# Mutating a minibinder against sulfur reductase DrsE

The target is the sulfur reductase DrsE from Thermoprotei, or possibly one domain of it.

Target sequence: MYRIVVQINDAEKLASSLNSVINLRNDLQDAEIEVVFHQSAIKALLKNGNFVNTINDLISHRITVVGCRNSLNSQRLTEDMLLQGVKVVQAGVGEIVRKQAEGWIYLKL

Starting minibinder, 67 residues: RFFLSKMAGVPKEVLREFEEALRLVFGEETADRFSRNVLGAWERDGEPPFSAEDIRREIAALRRMAA

The predicted pose of the binder on its target:
């Protein structure tokens, strides 16, 4: 069984990146998958964003969705603007480091 | 180990400091694995997966954990 931490950091690639996450879930049904959104990609997690149905679908298929508080602050957003079911950590890079220290596979999509 | 690159504005000194902080908190094996994975992503995409600012913040956090 794989444990995979995914980094998504570019709002301009969100459609492609999210499709890759969906394909990953479909290919690896037993994998533990966490997706860390940071930098401009944090906008994917907004309640009023363009990817609400996609993010909710990821969560419903047992994918842990994580936002970066430092990215929220730099984008002038607040945690209450994010979809329900999104987990927030202080630093996306720190979360990815810690998951790799726990033996998770790092994948940038 | 991170290679010395000026691409995308991540200074050599920041990368070295990051590797040292990772080694201090998580040990050499984990620090080396993280460095290889970041370098691999950087080479594949042609840009670093984290900004210098992101890395500097994490260095500070790692040093607080070690204190």
């Amino acid at each position: 069984m794989y444990r995979i931490v995914v980094q998504i950091n570019d709002a301009e690639k969100l459609a492609s990146s999210l499709n890759s996450v969906i394909n990953l879930r479909n290919d690896l049904q037993d994998a533990e998958i966490e997706v860390v959104f940071h930098q401009s990609a944090i906008k994917a997690l907004l309640k009023n964003g363009n990817f609400v149905n996609t993010i909710n679908d990821l969560i419903s298929h047992r994918i842990t969705v994580v936002g970066c508080r430092n990215s929220l602050n730099s984008q002038r957003l607040t945690e209450d603007m994010l979809l329900q079911g999104v987990k927030v950590v202080q630093a996306g890079v720190g979360e990815i480091v810690r998951k790799q220290a726990e033996g998770w596979i790092y994948l940038k999509l | 180990r991170f290679f010395l690159s000026k691409m995308a504005g991540v200074p050599k000194e920041v990368l070295r400091e990051f590797e040292e902080a990772l080694r201090l908190v998580f040990g050499e094996e984990t620090a080396d694995r993280f460095s290889r994975n970041v370098l691999g992503a950087w080479e594949r995409d042609g840009e670093p997966p984290f900004s210098a600012e992101d890395i500097r913040r994490e260095i500070a956090a790692l040093r607080r954990m070690a204190a």

The site on the target includes a helical surface formed by V93, G94, I96, V97, R98, Q100 and A101. Alongside lie the strand residues Q7, Y106 and K108, loop residues such as N9, H38 and Q39, and the helical N70. The binder meets this site with three helices and the loop between helices 2 and 3.

All structures and outcomes here are computed, so they are plausible predictions that no measurement has checked. Each mutant changes one binder residue in the reference, meaning the best design so far, and is compared with it.

## D54H

What happens when histidine replaces D54 in helix 3? The mutation is predicted to be very harmful, and the starting design remains the reference. The aspartate hydrogen-bonds to target Q39, whereas the mutant cannot be placed reliably on the target. The bulkier ring may be a poor fit where a small carboxylate sits.

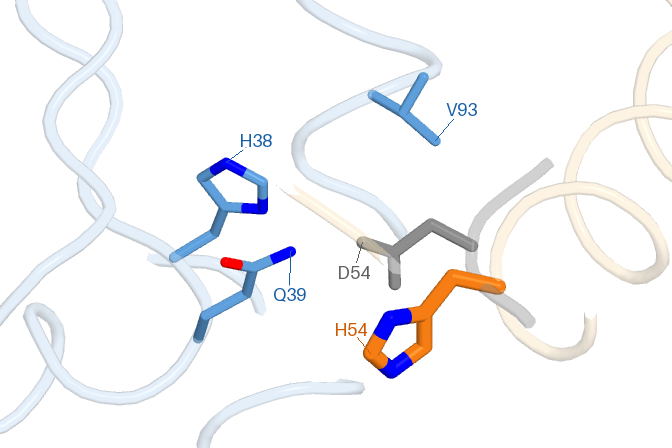
D54H laid onto the earlier design's pose, with the old side chain gray, the new one orange, and target H38, Q39 and V93 blue. In every panel, a dashed line is a polar contact in that particular model; the text goes by what most predictions agree on, which may be fewer bonds.

## M65E

How does glutamate fare in place of M65, late in helix 3? This mutant is expected to be a stronger binder and becomes the reference. Methionine has no lasting target contact, but glutamate forms a salt bridge with target R98. That arginine also gains a salt bridge with binder E58 and packing from binder F26, suggesting that E65 helps hold it against the binder.

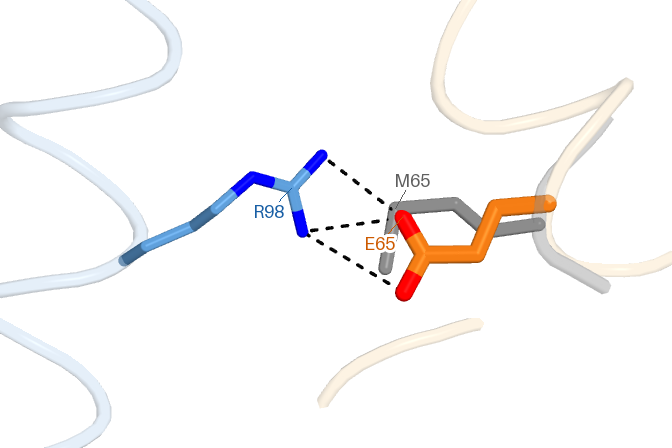
M65E with target R98.

## P49Y

What follows from putting tyrosine at the loop residue P49? The mutant is a far poorer predicted binder, so proline stays. P49 rests against target K108 while its backbone hydrogen-bonds to target Q7 and N9. With tyrosine, no dependable binding arrangement emerges. Proline's rigid ring probably shapes the loop for those backbone bonds.

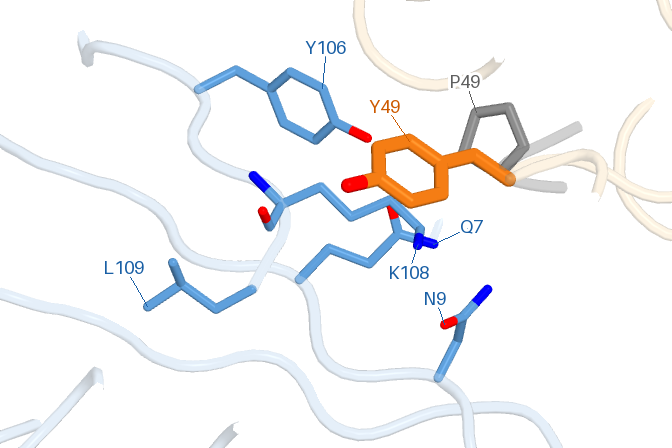
P49Y laid onto the earlier design's pose, with target Q7, N9, Y106, K108 and L109.

## A67Q

What does glutamine do in place of the binder's last residue, A67? It is predicted to be harmless, with no real gain, and is not kept. Neither side chain makes steady contact with the target.

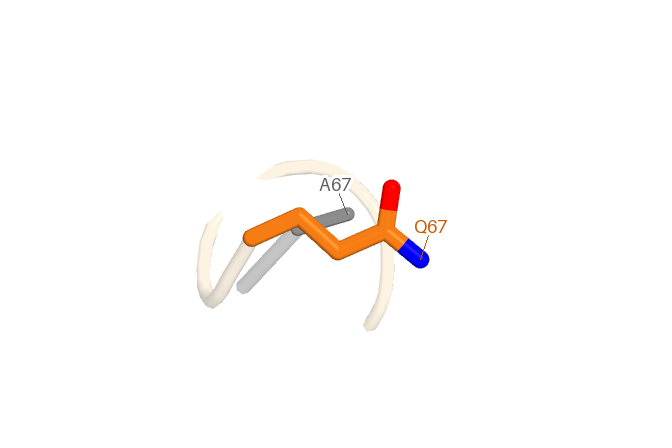
A67Q, with no target residue close enough to draw.

## R57E

What comes of reversing the charge of R57 in helix 3? The mutant is expected to be a weaker binder and is set aside. Both side chains only graze target N70, so the contacts do not explain the loss. Another negative charge may be unwelcome near the binder's own D54 and E58.

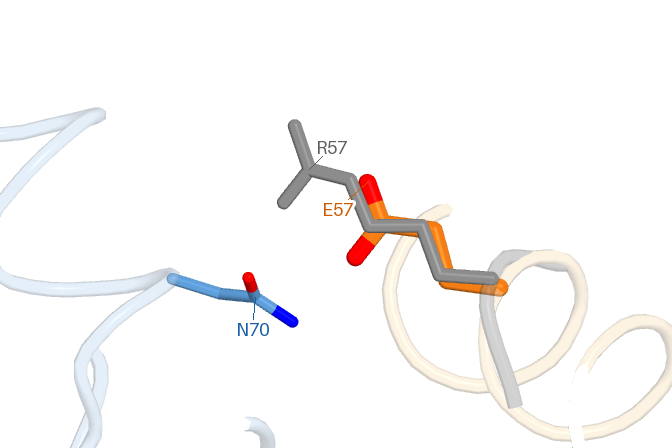
R57E with target N70.

## E65I

How does isoleucine compare with glutamate at position 65? The mutation is predicted to be harmful, and E65 stays. The salt bridge to target R98 disappears, as do that arginine's contacts with binder F26 and E58. Isoleucine and methionine are both nonpolar and both miss these interactions, which points to the carboxylate as the useful feature.

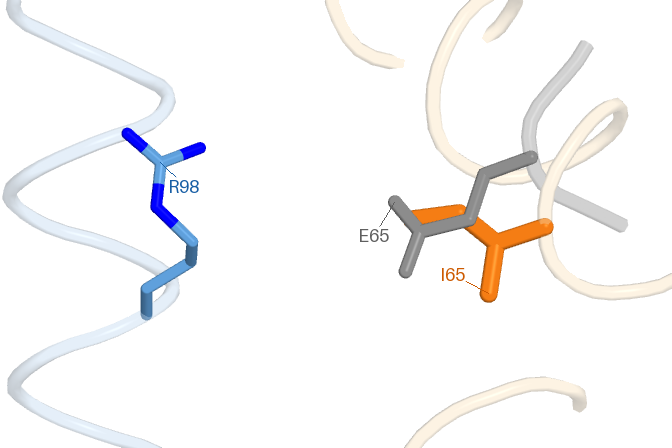
E65I with target R98.

## R44I

What if isoleucine replaces R44 in helix 2? The result is a much poorer predicted binder, so arginine is retained. In the reference, R44 only brushes target K108, and isoleucine has no steady target contact. Elsewhere, binder A41 gains packing on target Y106, and binder E47 is no longer near the like-charged target D10. These changes do not account for so large a loss.

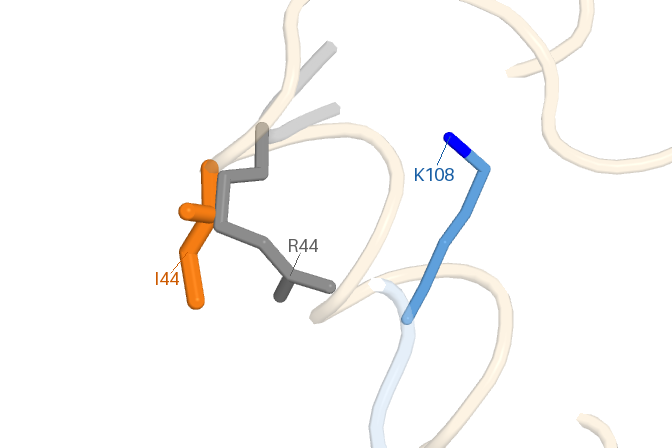
R44I with target K108.

## F34I

What is the effect of exchanging F34 in helix 2 for isoleucine? The mutation is predicted to be very helpful, and this mutant becomes the reference. Phenylalanine lies against target V97 and Q100, while isoleucine also reaches A101.

Binder A41 gains contact with target Y106 as binder N37 loses it, and binder L22 and F26 lose their packing against target V97 and R98, respectively. The smaller, branched side chain may let helix 2 settle more snugly on the target helix, with fit outweighing the lost contacts.

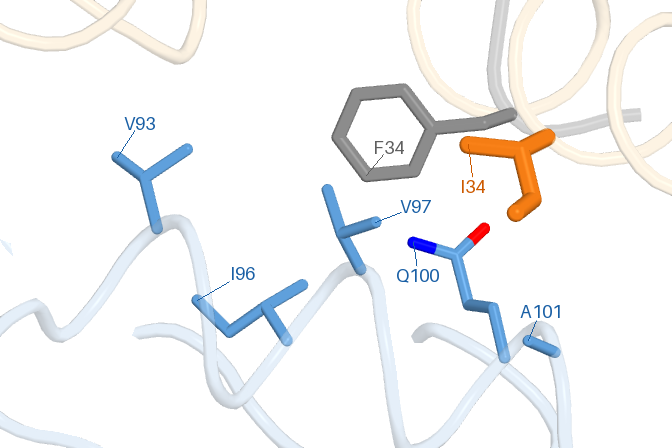
F34I with target V93, I96, V97, Q100 and A101.

## A8R

How does the binder respond to arginine at the loop residue A8? Predicted binding is about the same, and the reference stands. Neither residue engages the target, so the added charge apparently finds no partner there.

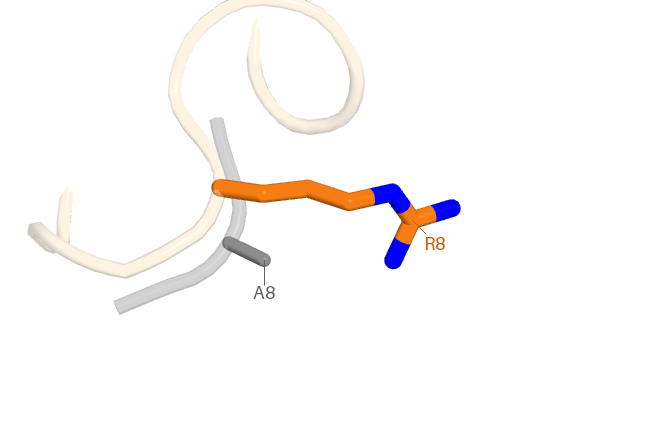
A8R, with no target residue near enough to show.

## F50Y

What does adding a hydroxyl to the loop residue F50 do? The mutation is predicted to be harmless but is not carried forward. Tyrosine keeps the ring's packing against target Q7, V93 and I96 and adds a hydrogen bond to Q100. Binder N37 regains target Y106, but binder A41 loses target Y106 and K108, and binder E58 loses target V93. The gains and losses may cancel.

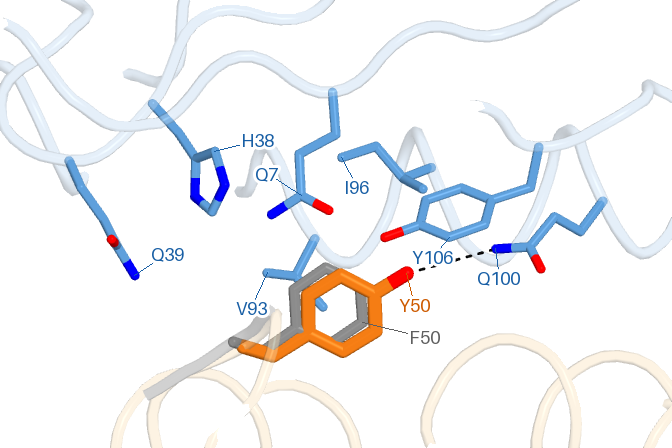
F50Y with target Q7, H38, Q39, V93, I96, Q100 and Y106.

## I34S

How does serine fare at position 34? The mutant is expected to be a far weaker binder, and isoleucine stays. I34 nestles against target V97, Q100 and A101, while the serine mutant has no trustworthy placement. Taken with phenylalanine, this suggests that the position needs moderate hydrophobic bulk, which a small polar residue cannot supply.

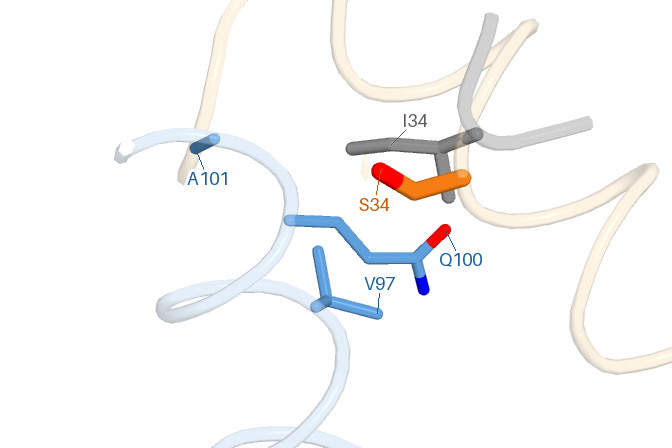
I34S with target V97, Q100 and A101.

## R57Y

What happens with tyrosine in place of R57? Predicted binding hardly changes, and the reference is retained. Arginine here lies against target N70, and tyrosine touches both N70 and A91. The wider contact brings no evident benefit, and the positive charge appears dispensable.

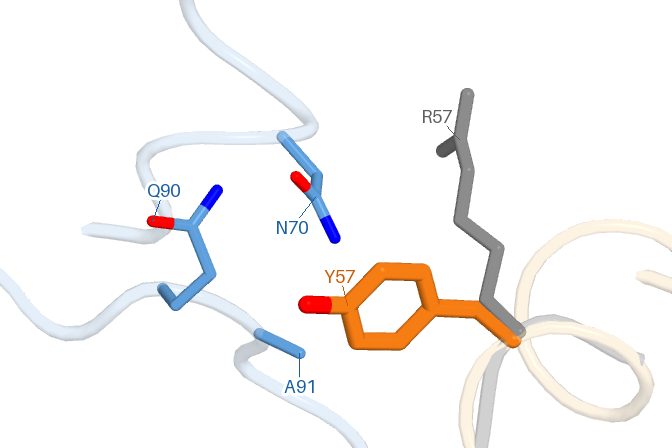
R57Y with target N70, Q90 and A91.

## W42Y

What results from trading W42 in helix 2 for tyrosine? The mutant is a better predicted binder and takes over as the reference. Neither ring has a persistent target contact, so the interface offers no explanation. The smaller ring might suit the binder's own fold, although that is conjecture.

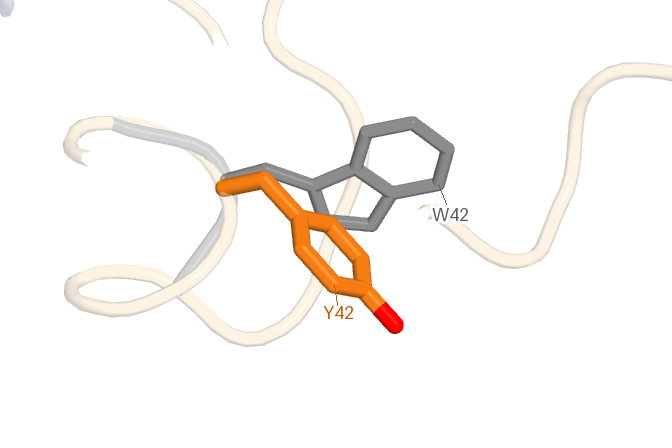
W42Y, with no target residue within drawing range.

## A41W

What does tryptophan do in place of A41 in helix 2? It is predicted to be harmless, without a clear advantage, and alanine stays. Both touch target Y106 and K108, and tryptophan adds packing on L107 and a hydrogen bond to the Y106 backbone. Binder F50 also reaches target Y106. Binder R44 hydrogen-bonds to the backbone of target K108 but comes near its positive charge, which may offset the gains.

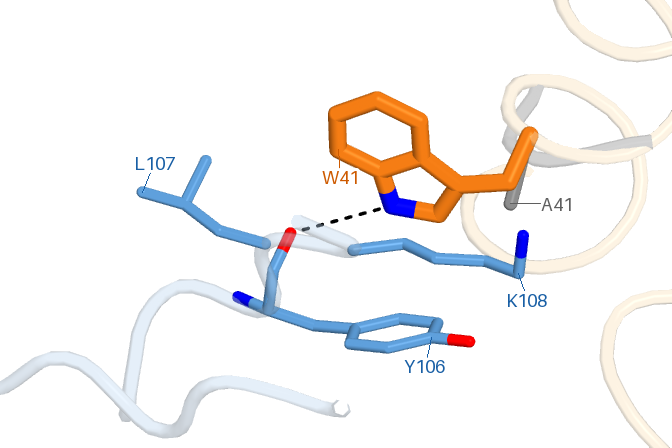
A41W with target Y106, L107 and K108.

## R57S

What if R57 is shortened to serine? The mutant is expected to bind about as well and is not adopted. Contact with target N70 dwindles, while binder F50 picks up target H38. Since arginine, tyrosine and serine all serve, glutamate's penalty probably comes from its negative charge.

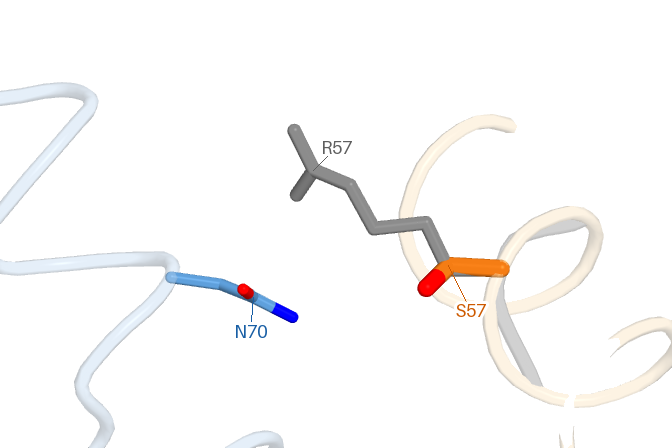
R57S with target N70.

## F3Y

How does tyrosine compare with F3, in the binder's opening loop? The mutation is predicted to be neutral, and the reference is unchanged. Neither ring stays in contact with the target, which likely leaves the hydroxyl little to influence.

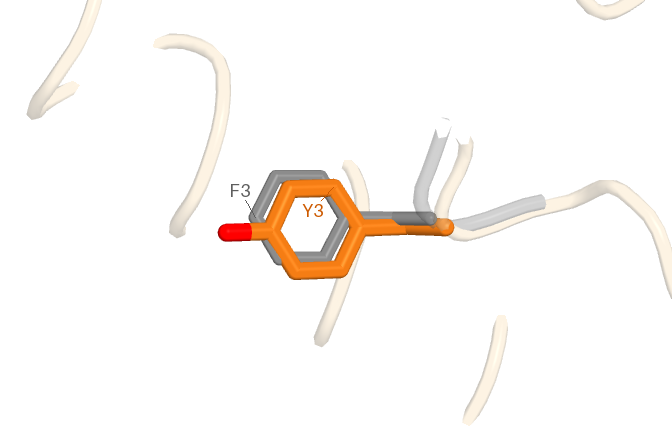
F3Y, with no target residue close enough to appear.

## S51D

What comes of placing aspartate at the loop residue S51? Predicted binding stays about level, so serine remains. A glancing contact with target Q39 becomes a hydrogen bond, and binder L22 regains target V97. However, binder E47 moves near target D10, and repulsion between these acids may cancel the benefit.

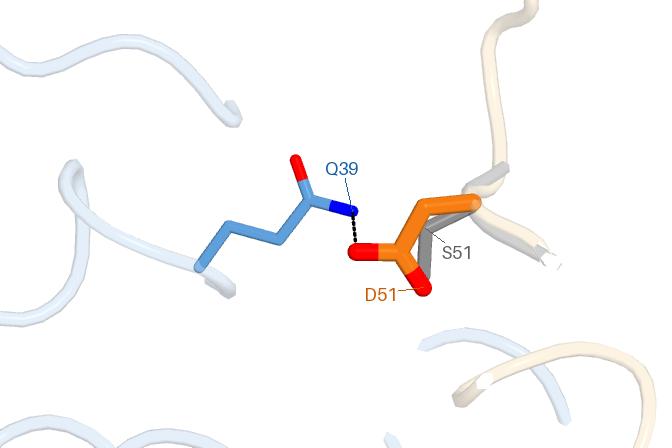
S51D with target Q39.

## M65E, F34I and W42Y together

The best design carries these three mutations. It is expected to be a much stronger binder than the start, and its interface is modelled with confidence.

Final sequence: RFFLSKMAGVPKEVLREFEEALRLVFGEETADRISRNVLGAYERDGEPPFSAEDIRREIAALRREAA

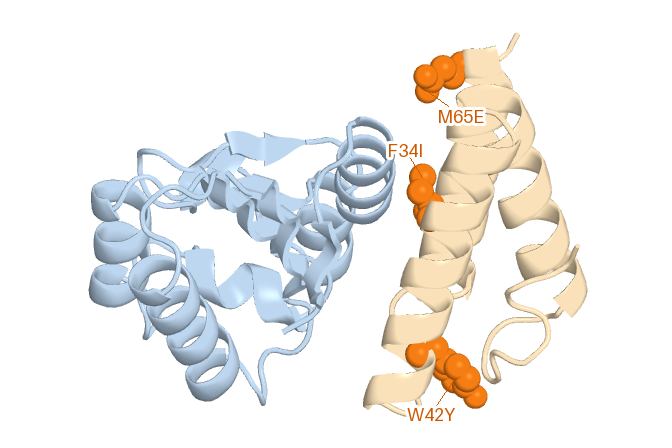
The whole final complex, with the target pale blue, the binder pale orange, and side chains that differ from the start as orange spheres.

## What this target wants from a binder

The predictions favor well-fitted hydrophobic side chains against the target helix. In the final design, binder F26 covers target V97 and A101, binder I34 meets target Q100 and A101, and binder F50 lies on target Q7, V93 and I96. Isoleucine is strongly preferred to phenylalanine or serine at position 34, while position 50 accepts phenylalanine or tyrosine.

Around this patch, they favor acids facing basic or polar partners: binder E58 and E65 with target R98, binder D45 with target K108, and binder D54 with target Q39. Binder R33 and N37 hydrogen-bond to target Q100, and the backbone of binder P49 to target Q7. The roles of binder F26, R33, N37, D45 and E58 rest on contacts alone, as none is mutated. Binder Y42 and R44 are also favored, for reasons the contacts leave open.

The changes to avoid in the binder are histidine at 54, tyrosine at 49, serine at 34, isoleucine at 44, glutamate at 57 and a nonpolar residue at 65. Extra contacts at 41, 50, 51 and 57 bring no clear predicted gain, so a new contact has to be weighed against what shifts around it.